The binder covered a largely helical surface of osmotically inducible protein C from Alteromonadaceae, where a hydrophobic patch lay among charged side chains, many of them lysines.

Target sequence: MSTQKLNVSWQGKRQFLGTATNGQQTFMDGPPSAGGEDKGIRPMEMVLMGLAGCSAFDVVSILEKKKKTIANCEINVSAQRADAIPAVFEKIHLEFVISGQNISAKAAQQAVELSVDKYCSVAAMLKAGGVEITYEINTSE

Starting binder, an 84-residue minibinder: GPPSLAEVHDVQMMSDYVIRMAKEGGDDESDDEIEEMFKEYISKLLDLRAKETSPKLLAMIQKQLDETQAAFAAFLVAKAARHQ

Predicted complex (target, then binder):
């Protein structure tokens, strides 16, 4: 069994510096109303970014292995949080916007379905926690 | 050493993609191209099985291998019927 390690270091007030295993870094912060200064990504938004990135990674991998040339892969995310404490995500919607050479709607649909419905680890984890995840796919040249 | 989780993930996912493509129809792939993809991913699954040491991952790889081999057999029967 391997253990994944990374570091999150307090920078003052509500700002935190995240350092990934490969040394890449990003800042997290909160709003002034919660003692922050908006000088970084909100932690709950990082979860949404993780979902979008994880699922898009699979989609790009599938399309590349099918020898498609991808010009763009963009995911627009909307989400609803529970009216509760903690205010977990209840619903998340992912709009995939994919363009490139010879990328049909069918190929893109199959790739997104396979990722979001089965292989995306973030999607699987969130669904196990009761989050409803929906998606739509728009393709263009 | 044993395969990375990323490598197992990709091979598992693409194996399922090939199965779906064979069942639902490919985009612009010919029967010969789909057949070659089956051969490629069955070979990759066999290689993963030979290298993997985790009992849980081995069971998952074996299940995927069984499913992919069964789908390939069904695909070949259907392909032969189309070329009578």
């Amino acid at each position: 069994m391997s253990t994944q390690k990374l570091n999150v270091s307090w920078q003052g007030k509500r700002q935190f510096l995240g350092t990934a295993t490969n040394g890449q870094q990003t800042f997290m912060d909160g709003p002034p109303s919660a003692g922050g200064e908006d000088k970084g990504i909100r932690p709950m938004e990082m979860v949404l970014m993780g979902l979008a990135g994880c699922s898009a990674f699979d989609v790009v991998s599938i399309l590349e292995k099918k020898k498609k040339t991808i010009a763009n892969c963009e995911i627009n995310v909307s989400a609803q949080r529970a009216d509760a404490i903690p205010a977990v995500f209840e619903k998340i919607h992912l709009e995939f916007v994919i363009s490139g050479q010879n990328i049909s709607a069918k190929a893109a649909q199959q790739a997104v379905e396979l990722s979001v419905d089965k292989y995306c680890s973030v999607a699987a984890m969130l669904k196990a926690g009761g989050v409803e995840i929906t998606y739509e796919i728009n393709t263009s040249e | 050493g044993p395969p990375s989780l990323a490598e197992v993930h990709d091979v598992q996912m693409m194996s399922d993609y090939v199965i779906r493509m064979a069942k639902e129809g490919g985009d612009d792939e010919s029967d010969d191209e789909i057949e070659e993809m089956f051969k490629e991913y069955i070979s990759k699954l066999l290689d993963l099985r030979a290298k993997e040491t985790s009992p849980k991952l081995l069971a998952m790889i074996q299940k995927q291998l069984d499913e992919t081999q069964a789908a390939f057999a069904a695909f070949l029967v259907a392909k032969a019927a189309r070329h009578q």

All structures and binding effects were model predictions, and experiments might show otherwise. Binder residues discussed here are numbered 41 or lower, and target residues 57 or higher. The binder's first helix lay across Ile62, Leu114 and Tyr119, and the following loop approached Lys66, Lys68 and Lys106. The starting design was the first running best.

## Mutant 1

Asp27Glu/Asp28Glu was predicted to bind about as tightly as the running best. In the loop, Glu27 exchanged a salt bridge with Lys68 and a hydrogen bond to Ser104 for contact with Ser104 and Lys106. Glu28 kept its own bridge to Lys68, perhaps cushioning the loss. The starting design was retained.

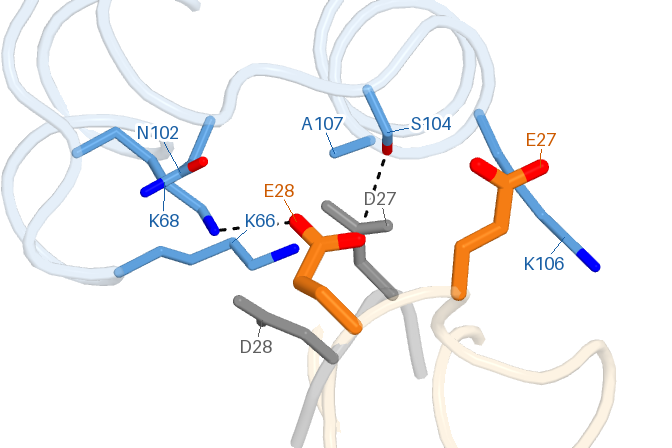
Asp27Glu/Asp28Glu near Lys68, Ser104 and Lys106, with old side chains gray, new ones orange and target residues blue. Dashes in these pictures mark polar contacts in a single prediction; the text counts only contacts that most of the models share.

## Mutant 2

The binder bearing Met13Arg/Asp16Gln/Asp28Glu was predicted to stick far worse than the running best. It could not be placed reliably on the target, so its contacts were unknown. Plausibly, a charge was unwelcome where Met13 had met Ile62 and Leu114, and neutral glutamine could not replace Asp16's salt bridge with Lys118.

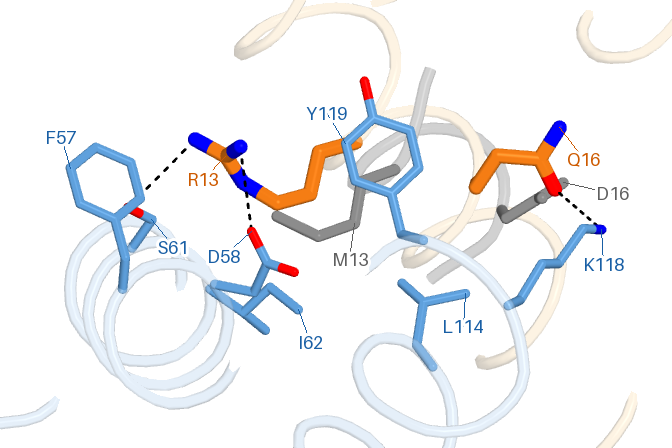
Met13Arg/Asp16Gln near Ile62, Leu114 and Lys118.

## Mutant 3

With Met13Phe/Asp16Asn, the modelled hold on the target loosened greatly. Phe13 kept methionine's neighbours and reached Ser115, while Asn16 still hydrogen-bonded to Tyr119 but lost the Lys118 bridge. The bridge from Asp10 to Lys65 also disappeared, suggesting that the rigid ring may have shifted the helix.

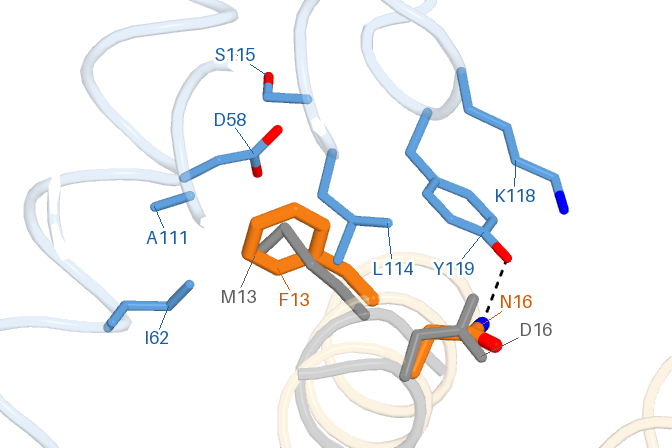
Met13Phe/Asp16Asn near Ser115, Lys118 and Tyr119.

## Mutant 4

For Gln12Leu/Asp27Thr, predicted binding improved. Leu12, in the first helix, preserved the backbone hydrogen bond to Tyr119, whereas Thr27 gave up aspartate's bonds and only grazed the target. Glu24 gained a salt bridge with Lys106 as backbone bonds to that lysine disappeared. This rearrangement may have helped, although neither replacement could be credited alone. The mutant became the running best.

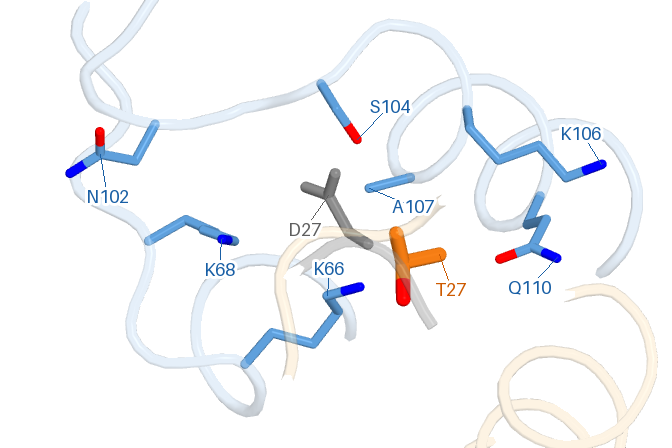
Asp27Thr near Lys68, Ser104 and Lys106.

## Mutant 5

Asp16Met/Tyr17Ala/Gly25Asp gave a severely impaired binder in the prediction. Tyr17 had lain against Ile62, Lys66, Gln110, Ala111 and Leu114, hydrogen-bonding to Lys66 and the Ala107 backbone, and alanine left that space largely empty. Met16 lost the polar bonds to Lys118 and Tyr119. A backbone bond from Asp25 to Lys106 apparently offered little compensation.

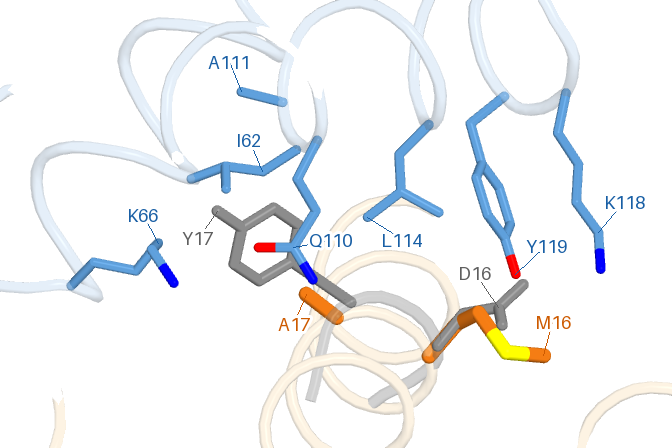
Tyr17Ala/Asp16Met near Ile62, Leu114 and Lys118.

## Mutant 6

His9Lys/Asp10Ser/Met14Trp was predicted to bind more loosely than the running best. Lys9 turned a hydrogen bond with Asp58 into a salt bridge, and Trp14 extended methionine's contacts to Lys66. However, Ser10 surrendered the Lys65 bridge, and Tyr17 lost its bond to Lys66. These losses may have outweighed relief from the repulsion between Asp10 and Asp58.

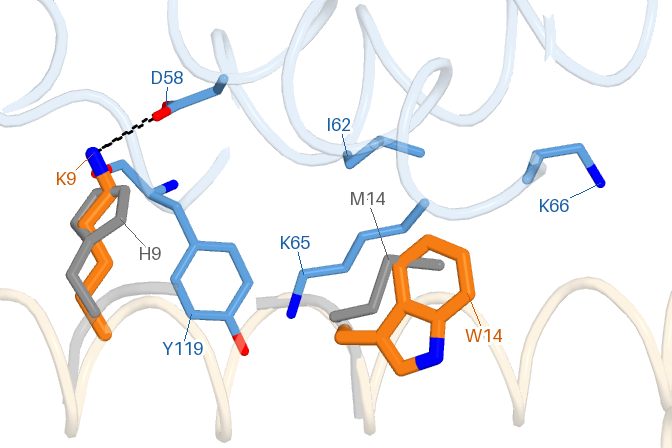
Met14Trp/His9Lys near Asp58, Lys65 and Lys66.

## Mutant 7

The binder bearing Asp16Tyr/Glu24Arg/Glu29Asp stuck less well in the model. Tyr16 still touched Leu114 and Tyr119 but made no polar bonds, and Arg24 abandoned Lys106 and Gln110. Asp29 preserved the bridge to Lys66, so removing acids that faced Lys118 and Lys106 was the likelier cause.

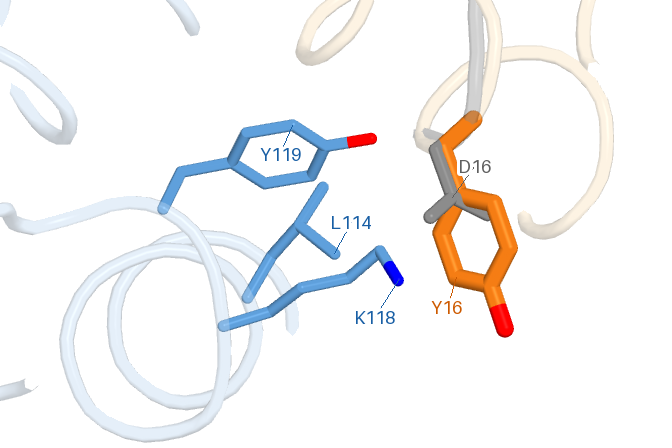
Asp16Tyr near Leu114, Lys118 and Tyr119.

## Mutant 8

With His9Phe/Met13Tyr/Glu29Trp, the predicted hold loosened sharply. Tyr13 reached Ser115 and hydrogen-bonded to the Ala111 backbone, but neighbouring Tyr17 lost contact with Lys66, possibly through crowding. Phe9 and Trp29 rested against Asp58 and Lys66 respectively, without the hydrogen bond and salt bridge that had suited those charged partners.

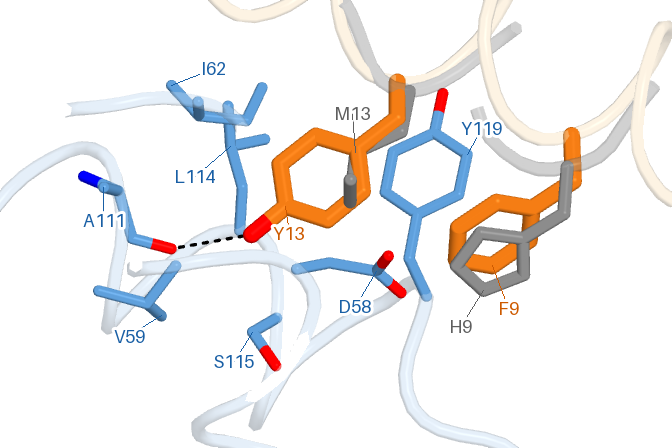
Met13Tyr/His9Phe near Asp58, Ala111 and Ser115.

## Mutant 9

For His9Lys/Met21Gln, predicted binding deteriorated. Lys9 formed a salt bridge with Asp58, and Gln21 hydrogen-bonded to Lys66, which methionine had only brushed. Meanwhile, Tyr17 lost its bond to Lys66, Asp28 its bridge to Lys68, and Asp16 its contact with Leu114. These indirect losses may have outweighed the gains.

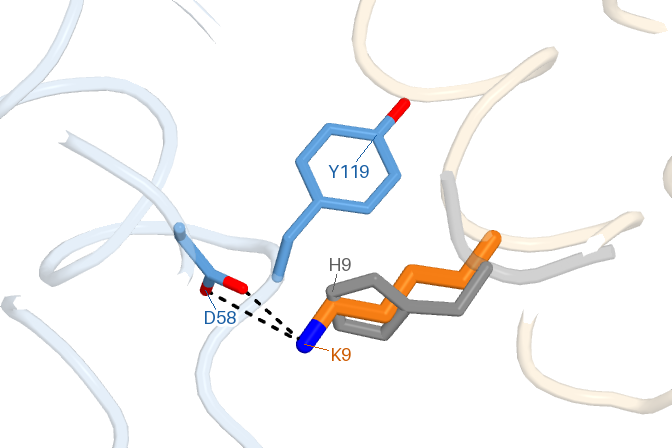
His9Lys near Asp58 and Tyr119.

## Mutant 10

Asp10Ser/Asp16Leu/Gly25Ile yielded a much poorer predicted binder. Ser10 lost the bridge to Lys65, and Leu16 touched Leu114 and Lys118 without pairing with the lysine's charge or bonding to Tyr119. Ile25 found no lasting partner in place of glycine's faint contacts. The missing acids probably mattered.

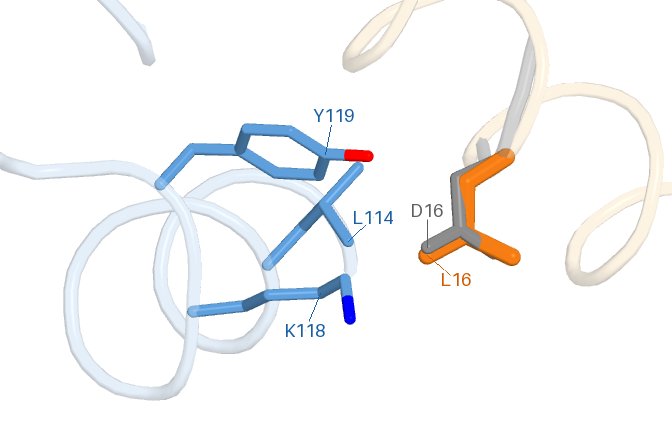
Asp16Leu near Leu114, Lys118 and Tyr119.

## Mutant 11

Leu12Trp/Tyr17Trp was predicted to bind far more loosely. Trp12 leaned against Tyr119 but lost the backbone bond to it. Trp17 retained Ile62, Lys66 and Leu114 as neighbours while losing Gln110, Ala111 and tyrosine's hydrogen bonds, suggesting that the larger ring fitted poorly.

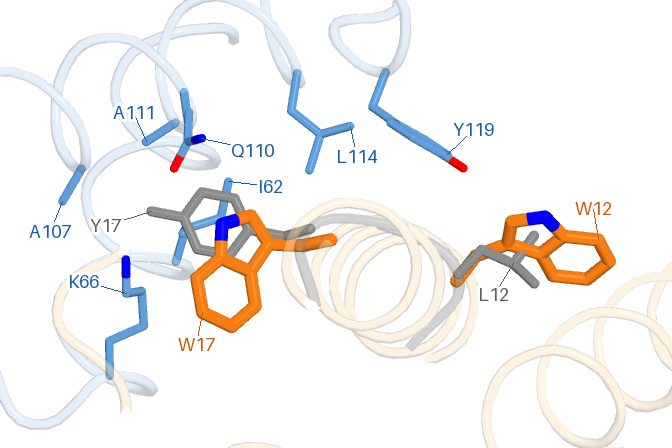
Tyr17Trp/Leu12Trp near Gln110, Ala111 and Tyr119.

## Mutant 12

The binder bearing Met21Gln/Thr27Glu was expected to stick worse than the running best. Gln21, like methionine, only skimmed the target, while Glu27 gained a hydrogen bond to Ser104. Glu24 lost its Lys106 bridge, and Tyr17 its links to Ala107 and Ala111, perhaps because the loop had shifted.

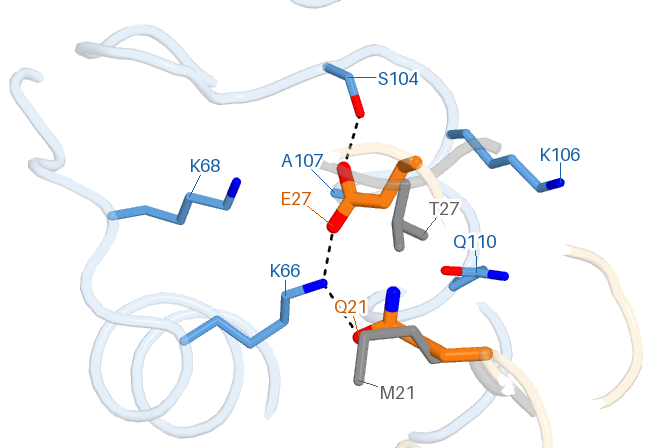
Thr27Glu/Met21Gln near Lys66, Ser104 and Lys106.

## Mutant 13

With Arg20Lys/Met21Gln/Met37Ala, the modelled hold tightened. Arg20 had rested against Leu114, whereas Lys20 lay along Gln110 and formed a salt bridge with Glu113. Gln21 took over from Tyr17 in hydrogen-bonding to Lys66, and position 37, in the second helix, remained peripheral. Since Met21Gln had also appeared in weaker mutants, the new charge pair was a plausible but unisolated cause. All three replacements entered the running best.

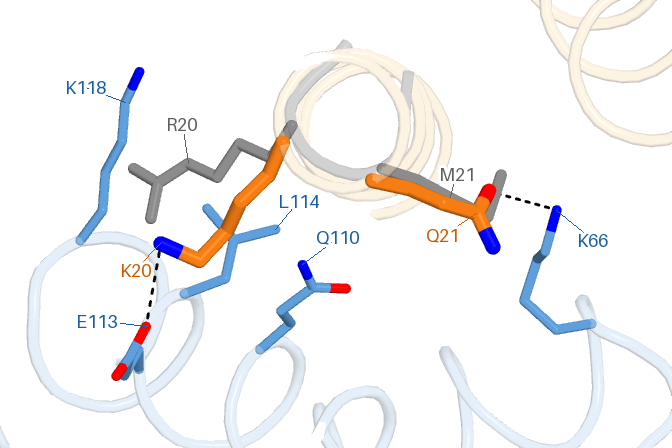
Arg20Lys/Met21Gln near Lys66, Gln110 and Glu113.

## Mutant 14

For Asp16Lys/Asp28His, predicted binding deteriorated steeply. His28 merely came closer to Ser104. Lys16 lost aspartate's salt bridge and hydrogen bond and set a positive charge beside Lys118, which was probably the greater penalty.

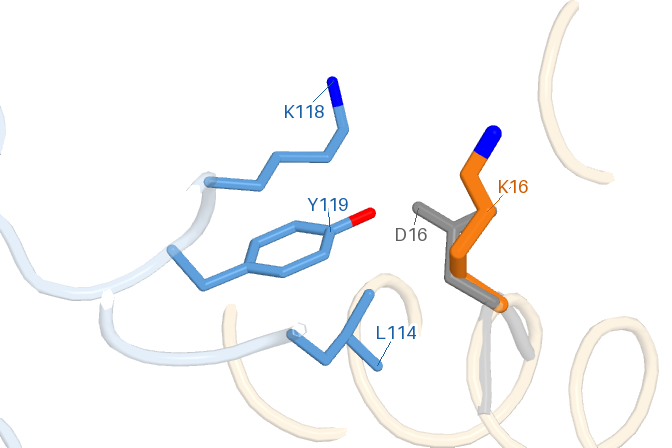
Asp16Lys near Leu114, Lys118 and Tyr119.

## Mutant 15

Tyr17Phe/Gln21Ile gave an impaired binder in the prediction. Phe17 kept the ring's contacts but lacked the hydroxyl to bond with the Ala107 backbone, and Ile21 could not hydrogen-bond to Lys66. Thr27 also withdrew from Lys106 and Ala107. Nonpolar contact alone seemed insufficient here.

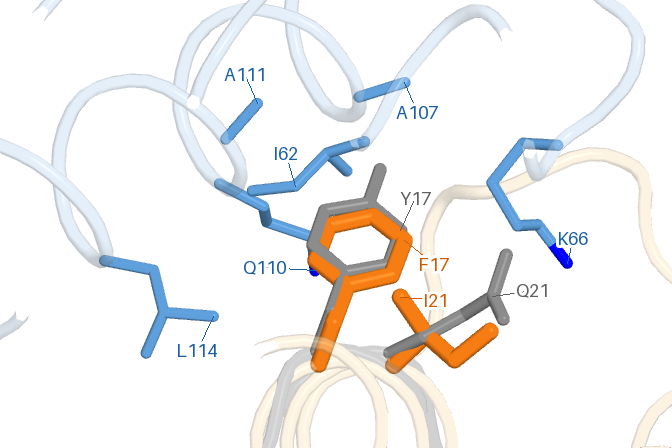
Tyr17Phe/Gln21Ile near Lys66 and Ala107.

## Mutant 16

Leu12Phe/Met13Phe/Tyr41Phe was predicted to bind much more loosely. Phe12 reproduced leucine's contacts with Tyr119, and Phe41, in the second helix, lost only a faint contact with Lys65. Phe13 added Leu114 and Ser115, but Asp10 lost its Lys65 bridge, as in mutant 3, again suggesting that the ring disturbed the helix.

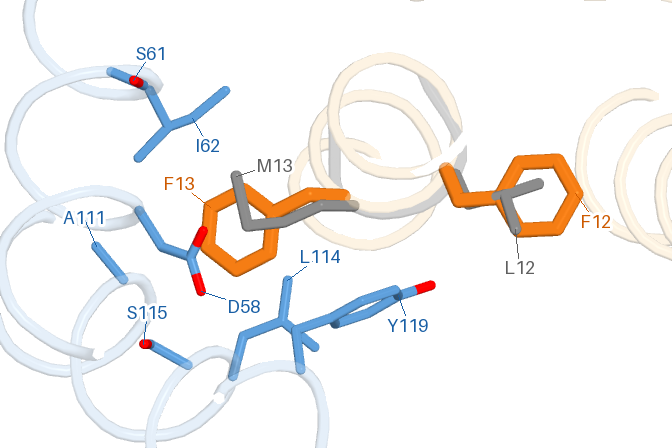
Met13Phe/Leu12Phe near Leu114, Ser115 and Tyr119.

## Mutant 17

The binder bearing Leu5Gly/Glu24Arg/Asp28Glu stuck far worse in the model. Arg24 lost the bonds to Lys106 and Gln110, and Lys20 lost its Glu113 bridge, which Glu28's new bonds to Lys68 and Ser104 apparently failed to offset. Position 5 made no lasting target contact before or after, although glycine may have weakened the helix.

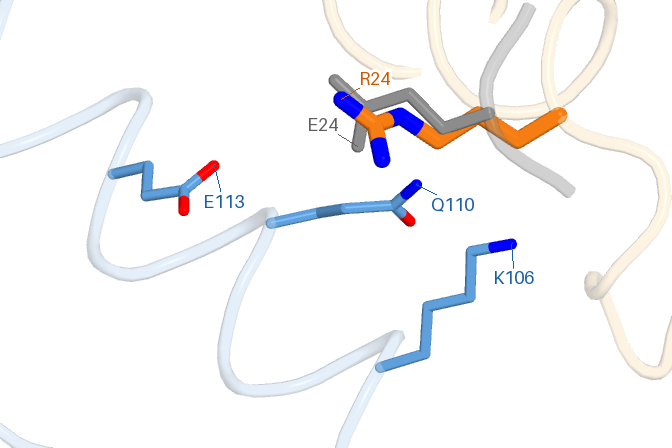
Glu24Arg near Lys106, Gln110 and Glu113.

## Mutant 18

With His9Lys/Lys23Gln, the predicted hold was essentially unchanged. Lys9 again exchanged a hydrogen bond for a salt bridge with Asp58, and position 23 stayed clear of the target. Either polar residue thus seemed acceptable at position 9, and the running best was retained.

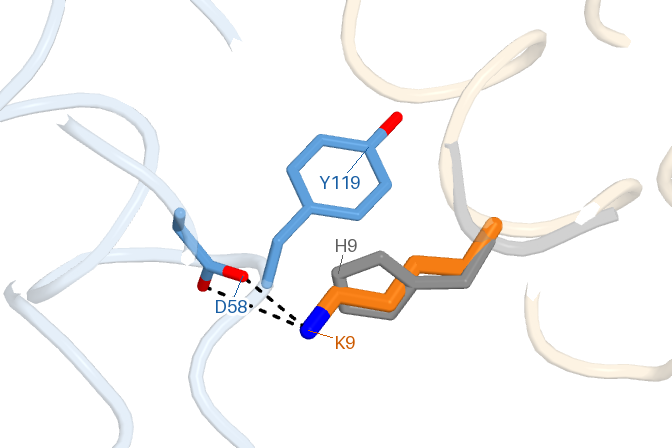
His9Lys near Asp58 and Tyr119.

## The interface as a whole

The best design overall was mutant 13, which carried Gln12Leu/Arg20Lys/Met21Gln/Asp27Thr/Met37Ala. It was predicted to bind better than the starting design, with a confidently modelled interface.

Final sequence: GPPSLAEVHDVLMMSDYVIKQAKEGGTDESDDEIEEAFKEYISKLLDLRAKETSPKLLAMIQKQLDETQAAFAAFLVAKAARHQ

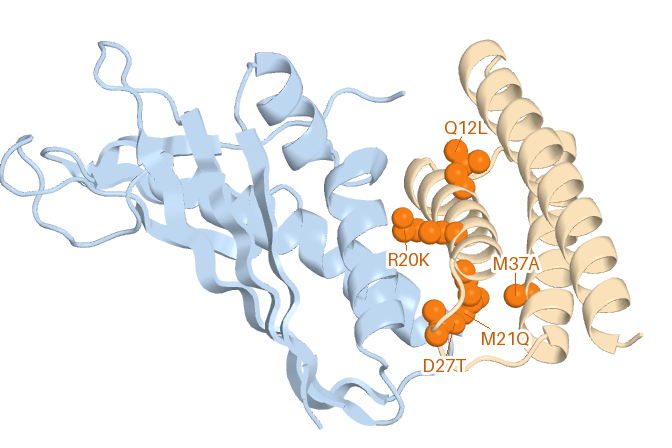
The final complex, with the target pale blue, the binder pale orange and side chains differing from the start as orange spheres.

Because replacements always came in groups, the preferences of single positions remained inferences. At the centre, the predictions favored flexible Met13 against Ile62 and Tyr119, and Tyr17, with its ring on Ile62 and Leu114 and its hydroxyl bonded to the Ala107 backbone. Leu12 and Met14 supplied flanking hydrophobic contact.

Around this core, they favored complementary charges: Asp16 facing Lys118, Glu24 facing Lys106, Asp10 facing Lys65 and an acid at position 29 facing Lys66. The best design added Lys20 against Glu113, Gln21 against Lys66 and a small, neutral Thr27, while histidine or lysine could serve at position 9 opposite Asp58. The predictions argued against aromatic or positively charged residues at position 13, replacing Tyr17, and removing or reversing the acids that met the target's lysines, above all Asp16.